User: What chemical problem does this site pose? The target is an ACT domain-containing protein from Micrococcales.

Target: MPTAVVRVIVDATPDPKRLAGGVARLRAQGFTLLEHSTRPSDADSIEIALLRDDEDFEWSDDDAVSFCQQVFDAPAALGVTTFVSRGTDDDARSVLARFDLVGDVRRAVIEGSDVVTVTVPRAEMRRVPESRLHTALEAALNAEVQIVLTD

Starting 90-residue minibinder: SDEEEELEEEAYGFLRELMRIMRKNYSAERWRYYQHYFEEIIEAMERGDLREFLELLKYLLEFLIEEEPDPRVRREFRDLRDRVVERFFQ

Predicted starting complex, target first:
Amino acid sequence: MPTAVVRVIVDATPDPKRLAGGVARLRAQGFTLLEHSTRPSDADSIEIALLRDDEDFEWSDDDAVSFCQQVFDAPAALGVTTFVSRGTDDDARSVLARFDLVGDVRRAVIEGSDVVTVTVPRAEMRRVPESRLHTALEAALNAEVQIVLTD
Amino acid sequence: SDEEEELEEEAYGFLRELMRIMRKNYSAERWRYYQHYFEEIIEAMERGDLREFLELLKYLLEFLIEEEPDPRVRREFRDLRDRVVERFFQ
Repeated sequence: MPTAVVRVIVDATPDPKRLAGGVARLRAQGFTLLEHSTRPSDADSIEIALLRDDEDFEWSDDDAVSFCQQVFDAPAALGVTTFVSRGTDDDARSVLARFDLVGDVRRAVIEGSDVVTVTVPRAEMRRVPESRLHTALEAALNAEVQIVLTD
Repeated sequence: SDEEEELEEEAYGFLRELMRIMRKNYSAERWRYYQHYFEEIIEAMERGDLREFLELLKYLLEFLIEEEPDPRVRREFRDLRDRVVERFFQ
């Protein structure tokens, strides 16, 4: 099952201490929360982002909503659910495949940062807007991407 | 047209600049939260909708400016937002 970010919109604006306590309670139930997911919304809501990736704890969308309602003592509803790339070489190849490309993928750490070099034949790139491919790769990989064209 | 292609390349460049600021300052876990928004922005351009791309990018930048507590990082977001607005929203 692919990794998902399940978002719950809670009709509450707890102060930082109560928010931290609520997050701790969700973690105690077995939920994995992303590092930071508070944002303003229509007046007085928060967004709780839960990572669904753990084979050790299965939960439904309804479970997520119910626990958030209990923890924050407020109404809640599902927000957007997204499926997340893990930033692997297979993710890079999947992006390339969307553009009908096959290329070599090489990863290195340069000056403390991940850099992924994607090598594709120049002839194949004539049909592909390079900026579009470049941006899609960086979004999927969470890394700087360099595209190298070969003859 | 050549002019339209230049605008698209420029717009993608701004999104990559945003992603670079976030890579530098945010953990991989926090990045995953924002990946959804990057994909929505990219999908708008894949549909040929430069205006939607730019509106979503601007909205994300304005959200990040509001939420970022570190004034140094907030300034990077604000400077980028201002460049996007000056270039495309005048």

Reply: The site spans a helix, strands and loops, mixing small nonpolar side chains with charged ones. A binder must cover the former without stranding the latter away from water. All structures and binding changes here are computed, not measured.

User: The opening round makes E9L, M19Y, R23Y and R32L in the binder. E9 grazes target S131, M19 rests on E138 and A139, R23 forms a salt bridge with E138, and R32 touches V84. Does binding weaken or strengthen?

Reply: It weakens greatly in the prediction. No reliable pose emerges, so no single substitution can be blamed.

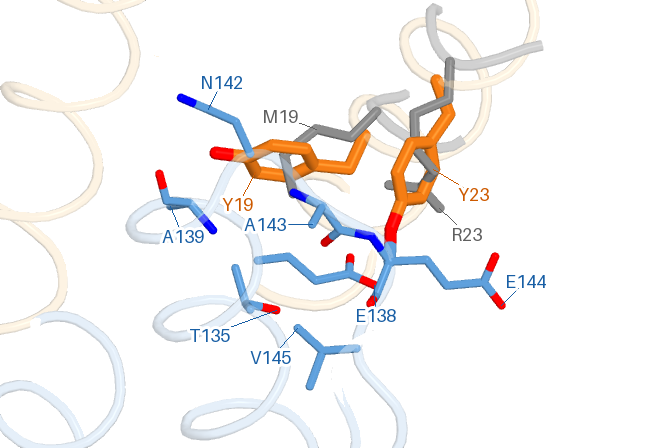
R23Y and M19Y near target E138, A139 and N142, with old side chains gray, new ones orange and target residues blue. These views use one predicted model apiece and draw its polar contacts as dashes; some don't hold up in repeat predictions, and the text doesn't count them.

User: W31 lies against target A139 and N142, while M45 brushes R132. Does the W31N, M45W variant bind more tightly?

Reply: No, far less tightly, the model predicts, and its placement is uncertain. Losing a broad ring or adding bulk at 45 could be responsible.

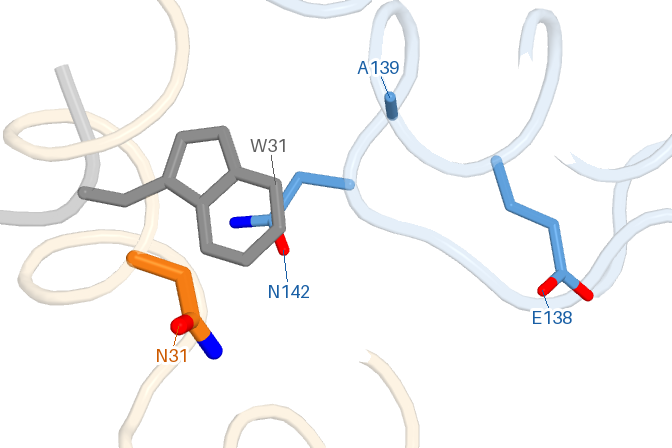
W31N beside target E138, A139 and N142.

User: S27 hydrogen-bonds to target E35. Does S27R, paired with M45W, make the binder stickier?

Reply: No, it is predicted to be much less sticky, with no dependable pose. M45W is a suspect in both losses, but is never tested alone.

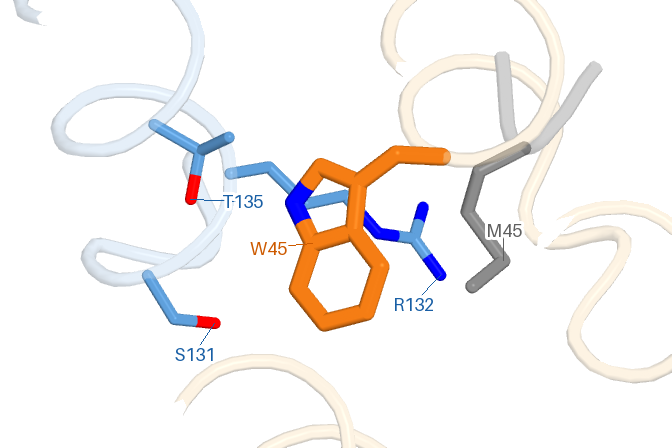
M45W near target S131, R132 and T135.

User: Y12 covers target S131, R132 and T135 and hydrogen-bonds to R132; R30 touches H36. Is Y12K with R30Y an upgrade?

Reply: No, it's a large predicted downgrade, without a convincing pose. Lysine at 12 may be repelled by target R132, though R30Y could also contribute.

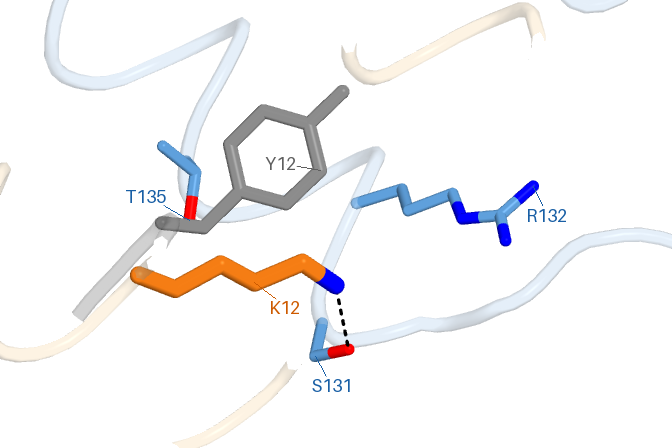
Y12K beside target S131, R132 and T135.

User: Besides pairing with target E138, R23 touches N142 and A143. How does R23P rank against the starting design?

Reply: About level in predicted binding. The binder adopts a different pose, with the P23 backbone hydrogen-bonding to target N142. That rearrangement may offset the lost salt bridge.

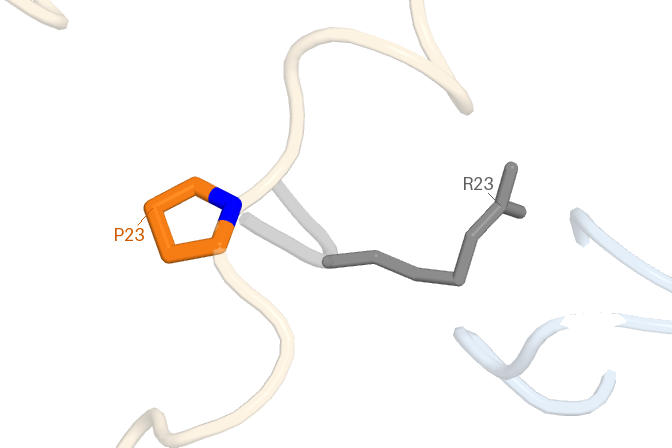
R23P, with the old binder laid onto the new pose.

User: E8 makes a salt bridge with target R132. Which way does E8V move binding?

Reply: Predicted binding weakens. Valine only skims R132, and binder Y12 loses its hydrogen bond to that arginine. Both losses plausibly outweigh the contacts gained elsewhere.

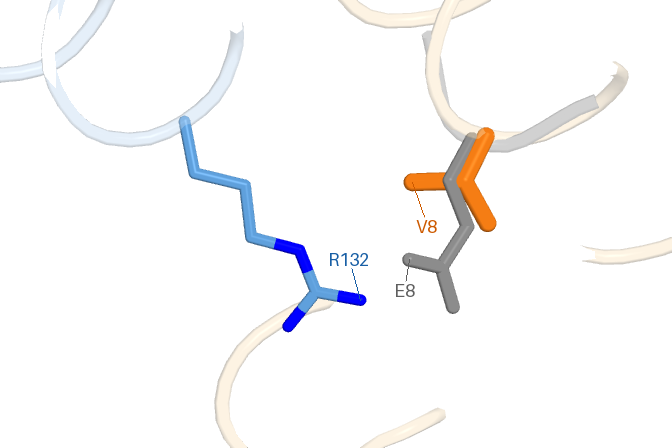
E8V next to target R132.

User: R30 leans on target H36. Does R30K bind more tightly?

Reply: Yes, more tightly by prediction, making it the current lead. K30 has no lasting target contact. Binder R23 reaches target E144 and binder Q35 adds a hydrogen bond to S85, while binder Y37 loses its bond to R39. Any benefit seems indirect.

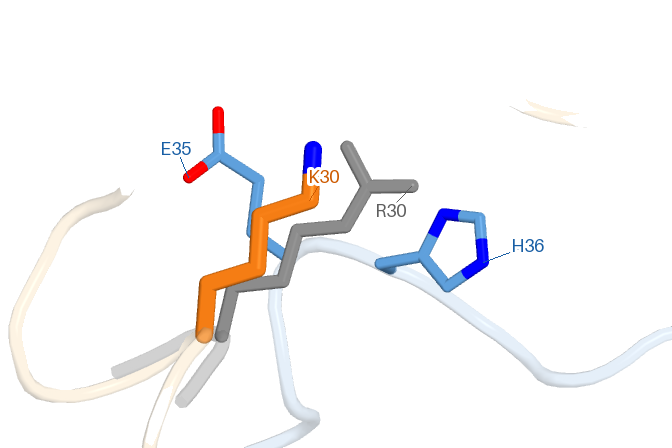
R30K near target E35 and H36.

User: In this lead, S27 and K30 lack stable contacts, Y33 touches target L34 and H36, and F63 meets R39. Do S27G, K30R, Y33H and F63I make it stickier?

Reply: No, far less sticky in the model, which finds no trustworthy pose. Shrinking two aromatic side chains may cost packing, but the four effects cannot be separated.

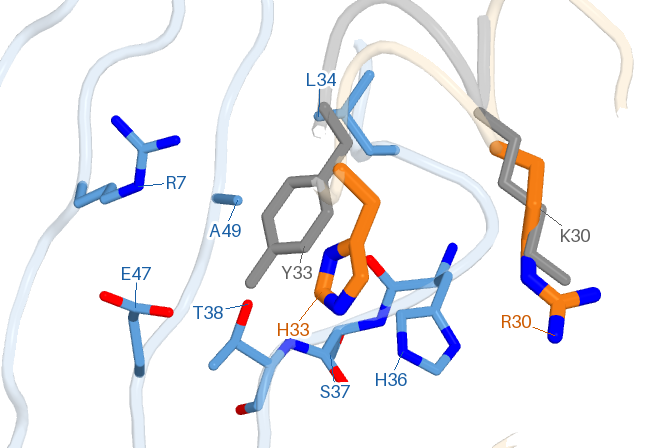
Y33H and K30R laid onto the earlier pose, near target L34, H36 and S37.

User: R16 lies along target H134 and T135, hydrogen-bonding to T135. Is R16H an upgrade?

Reply: No, a steep predicted downgrade. Histidine keeps H134 and bonds to E138 but loses T135, while binder Y12 loses its bond to R132. Arginine's reach probably matters, since new salt bridges elsewhere don't compensate.

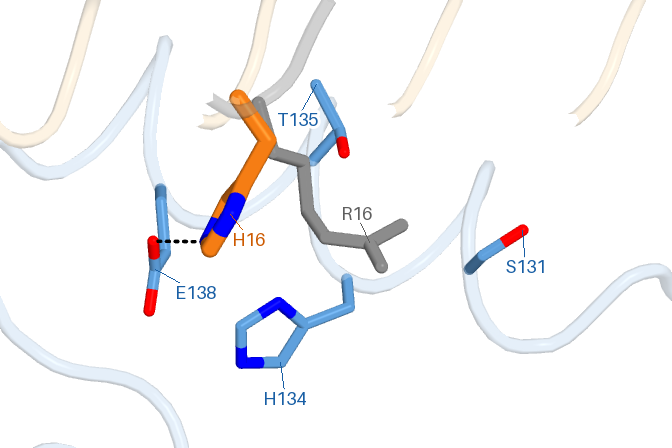
R16H among target S131, H134, T135 and E138.

User: R32 sits near the similarly charged target R86, and Y37 has no regular partner. Where does R32A with Y37D rank?

Reply: Above the current lead in predicted binding, so both carry forward. The pose shifts: A32 touches target V84 and makes a backbone hydrogen bond with T82, while D37 forms a salt bridge with R39. Binder Y33 also gains target V5 and R7. Relieving repulsion and pairing opposite charges could both help.

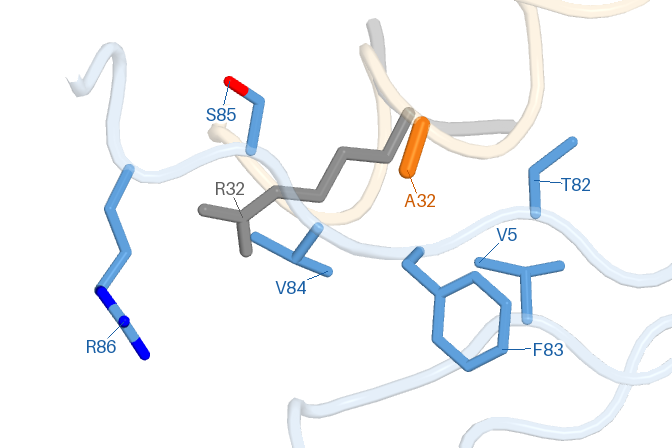
R32A near target T82, V84 and R86.

User: I42 rests on target T135, and F63 on R39. Do I42L and F63Y weaken or strengthen binding?

Reply: Neither; the prediction holds steady, and the lead stays. Both keep their partners, and L42 adds target A136. These conservative swaps apparently do much the same job.

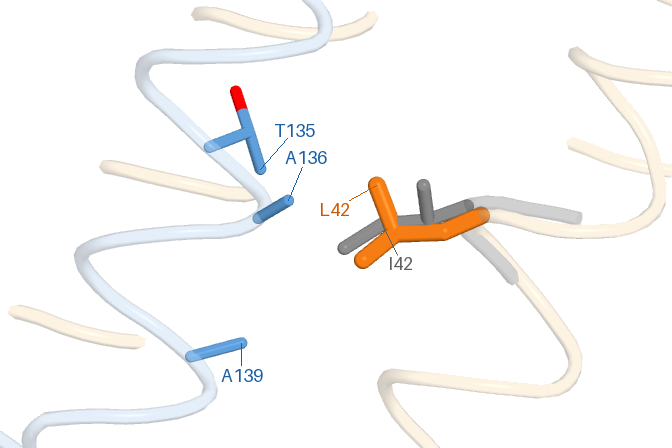
I42L beside target T135, A136 and A139.

User: E9 only grazes target S131. Does E9K bind more tightly?

Reply: No, about as tightly, by prediction, and it isn't kept. Lysine is equally peripheral, which probably explains why reversing the charge matters little.

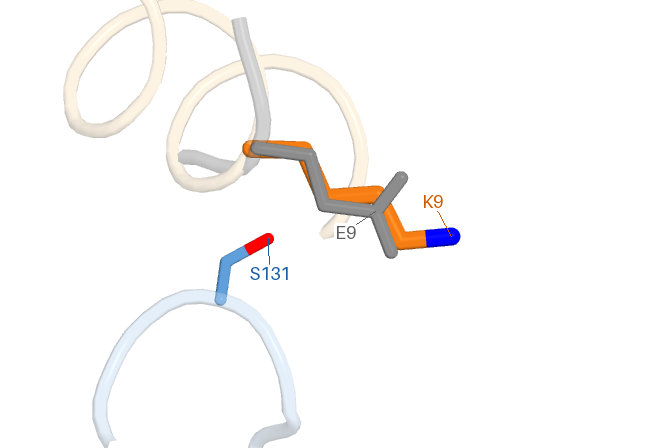
E9K near target S131.

User: A28 brushes target V84 and N142, and K30 brushes E35 and H36. Do A28P and K30I add stickiness?

Reply: No, predicted stickiness is about equal. P28 remains marginal and I30 finds no consistent partner. Binder Y26 and Y34 pick up target H36, but the lead stands.

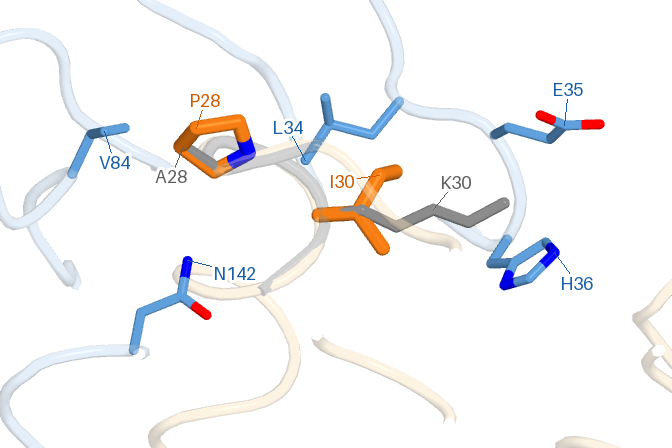
A28P and K30I near target E35, H36, V84 and N142.

User: Is combining E9K, at the fringe by target S131, with F63Y, against R39, an upgrade?

Reply: No, it's a predicted sideways move and isn't adopted. K9 stays peripheral, while Y63 keeps R39 and hydrogen-bonds to the target H36 backbone. That bond may merely replace one to water.

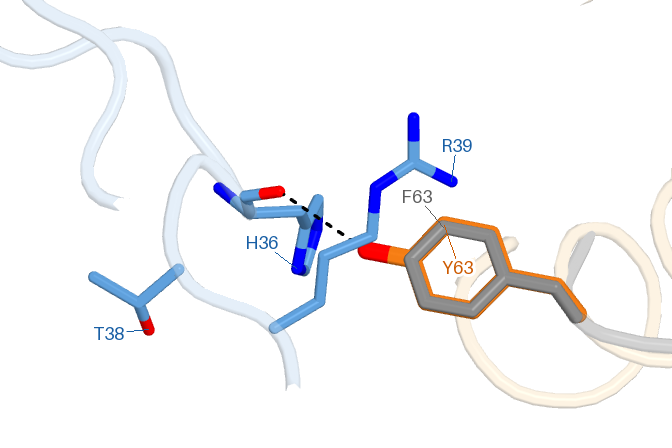
F63Y beside target H36, T38 and R39.

User: Now take E9K, K30R, W31F and Y33W. E9 and K30 make only glancing contacts. W31 covers target A139 and N142, bonding to the A139 backbone. Y33 touches V5, L34, R39 and A49 and hydrogen-bonds to R7, R39 and E47. How does this rank?

Reply: Above the current lead in the prediction, and all four are kept. W33 extends over target H36, S37 and T38, retaining the bonds to R7 and E47. F31 preserves the packing without the hydrogen bond. R30 meets target L34 and bonds to the E35 backbone, so arginine's value here may depend on its surroundings. K9 remains marginal. The larger ring at 33 is a plausible contributor, but isn't isolated.

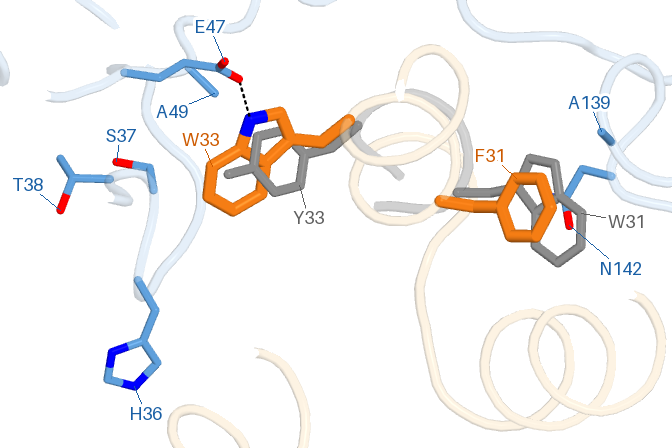
Y33W and W31F with target H36, S37, T38, E47, A139 and N142.

User: F31 contacts target A139 and N142, I42 meets T135, E46 meets R132, and F63 meets R39. Do F31Y, I42Y, E46M and F63E weaken or strengthen binding?

Reply: They weaken it sharply in the model. Y31 loses target A139, Y42 trades T135 for A136, M46 adds R98 and F99, and E63 forms a salt bridge with R39. Binder Y12 again loses its bond to R132. Disturbed packing along the target helix may outweigh the additions.

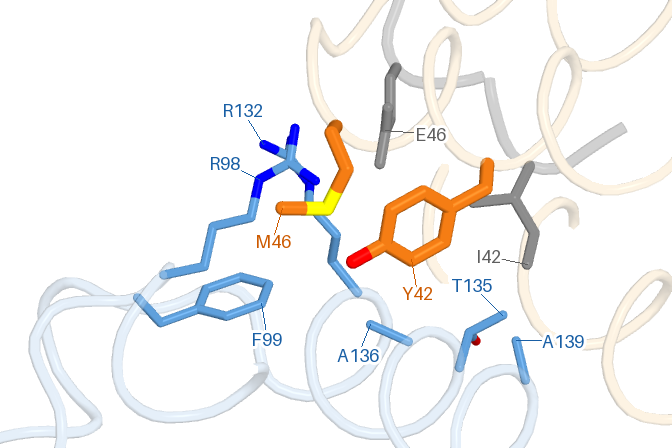
I42Y and E46M near target R98, F99, R132, T135 and A136.

User: Which design is best overall, and what does this target want?

Reply: The best carries E9K, W31F, R32A, Y33W and Y37D, with R30 restored. It has a confident modelled interface and is predicted to bind far better than the start.

Final design: SDEEEELEKEAYGFLRELMRIMRKNYSAERFAWYQHDFEEIIEAMERGDLREFLELLKYLLEFLIEEEPDPRVRREFRDLRDRVVERFFQ

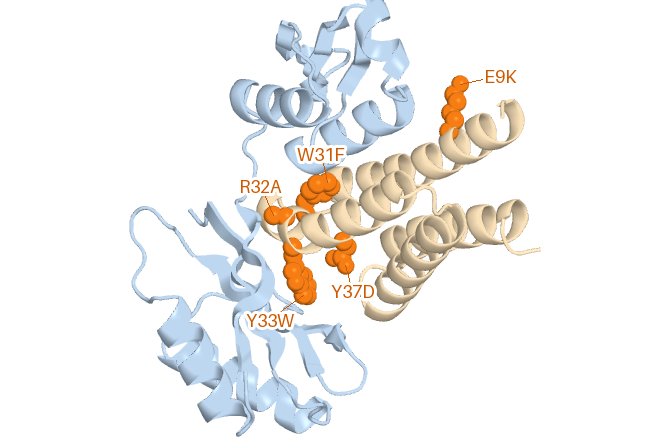
The whole final complex, target pale blue and binder pale orange, with side chains that differ from the start as orange spheres.

Along the target helix, the predictions favor binder Y12 bonded to R132, the long R16 reaching T135, and nonpolar L15, M19, F31 and I42 covering T135 and A139. Across the strands, they favor a broad aromatic at binder position 33, a small residue at 32 and an acid at 37 facing target R39, though these arrived in combinations. Position 9 tolerates either charge, and 63 takes phenylalanine or tyrosine.

They argue against histidine at 16, valine at 8 and losing the bond from binder Y12 to target R132. More tentatively, they discourage tryptophan at 45 and positive charge near target R86. Extra salt bridges or hydrogen bonds do not by themselves ensure better predicted binding.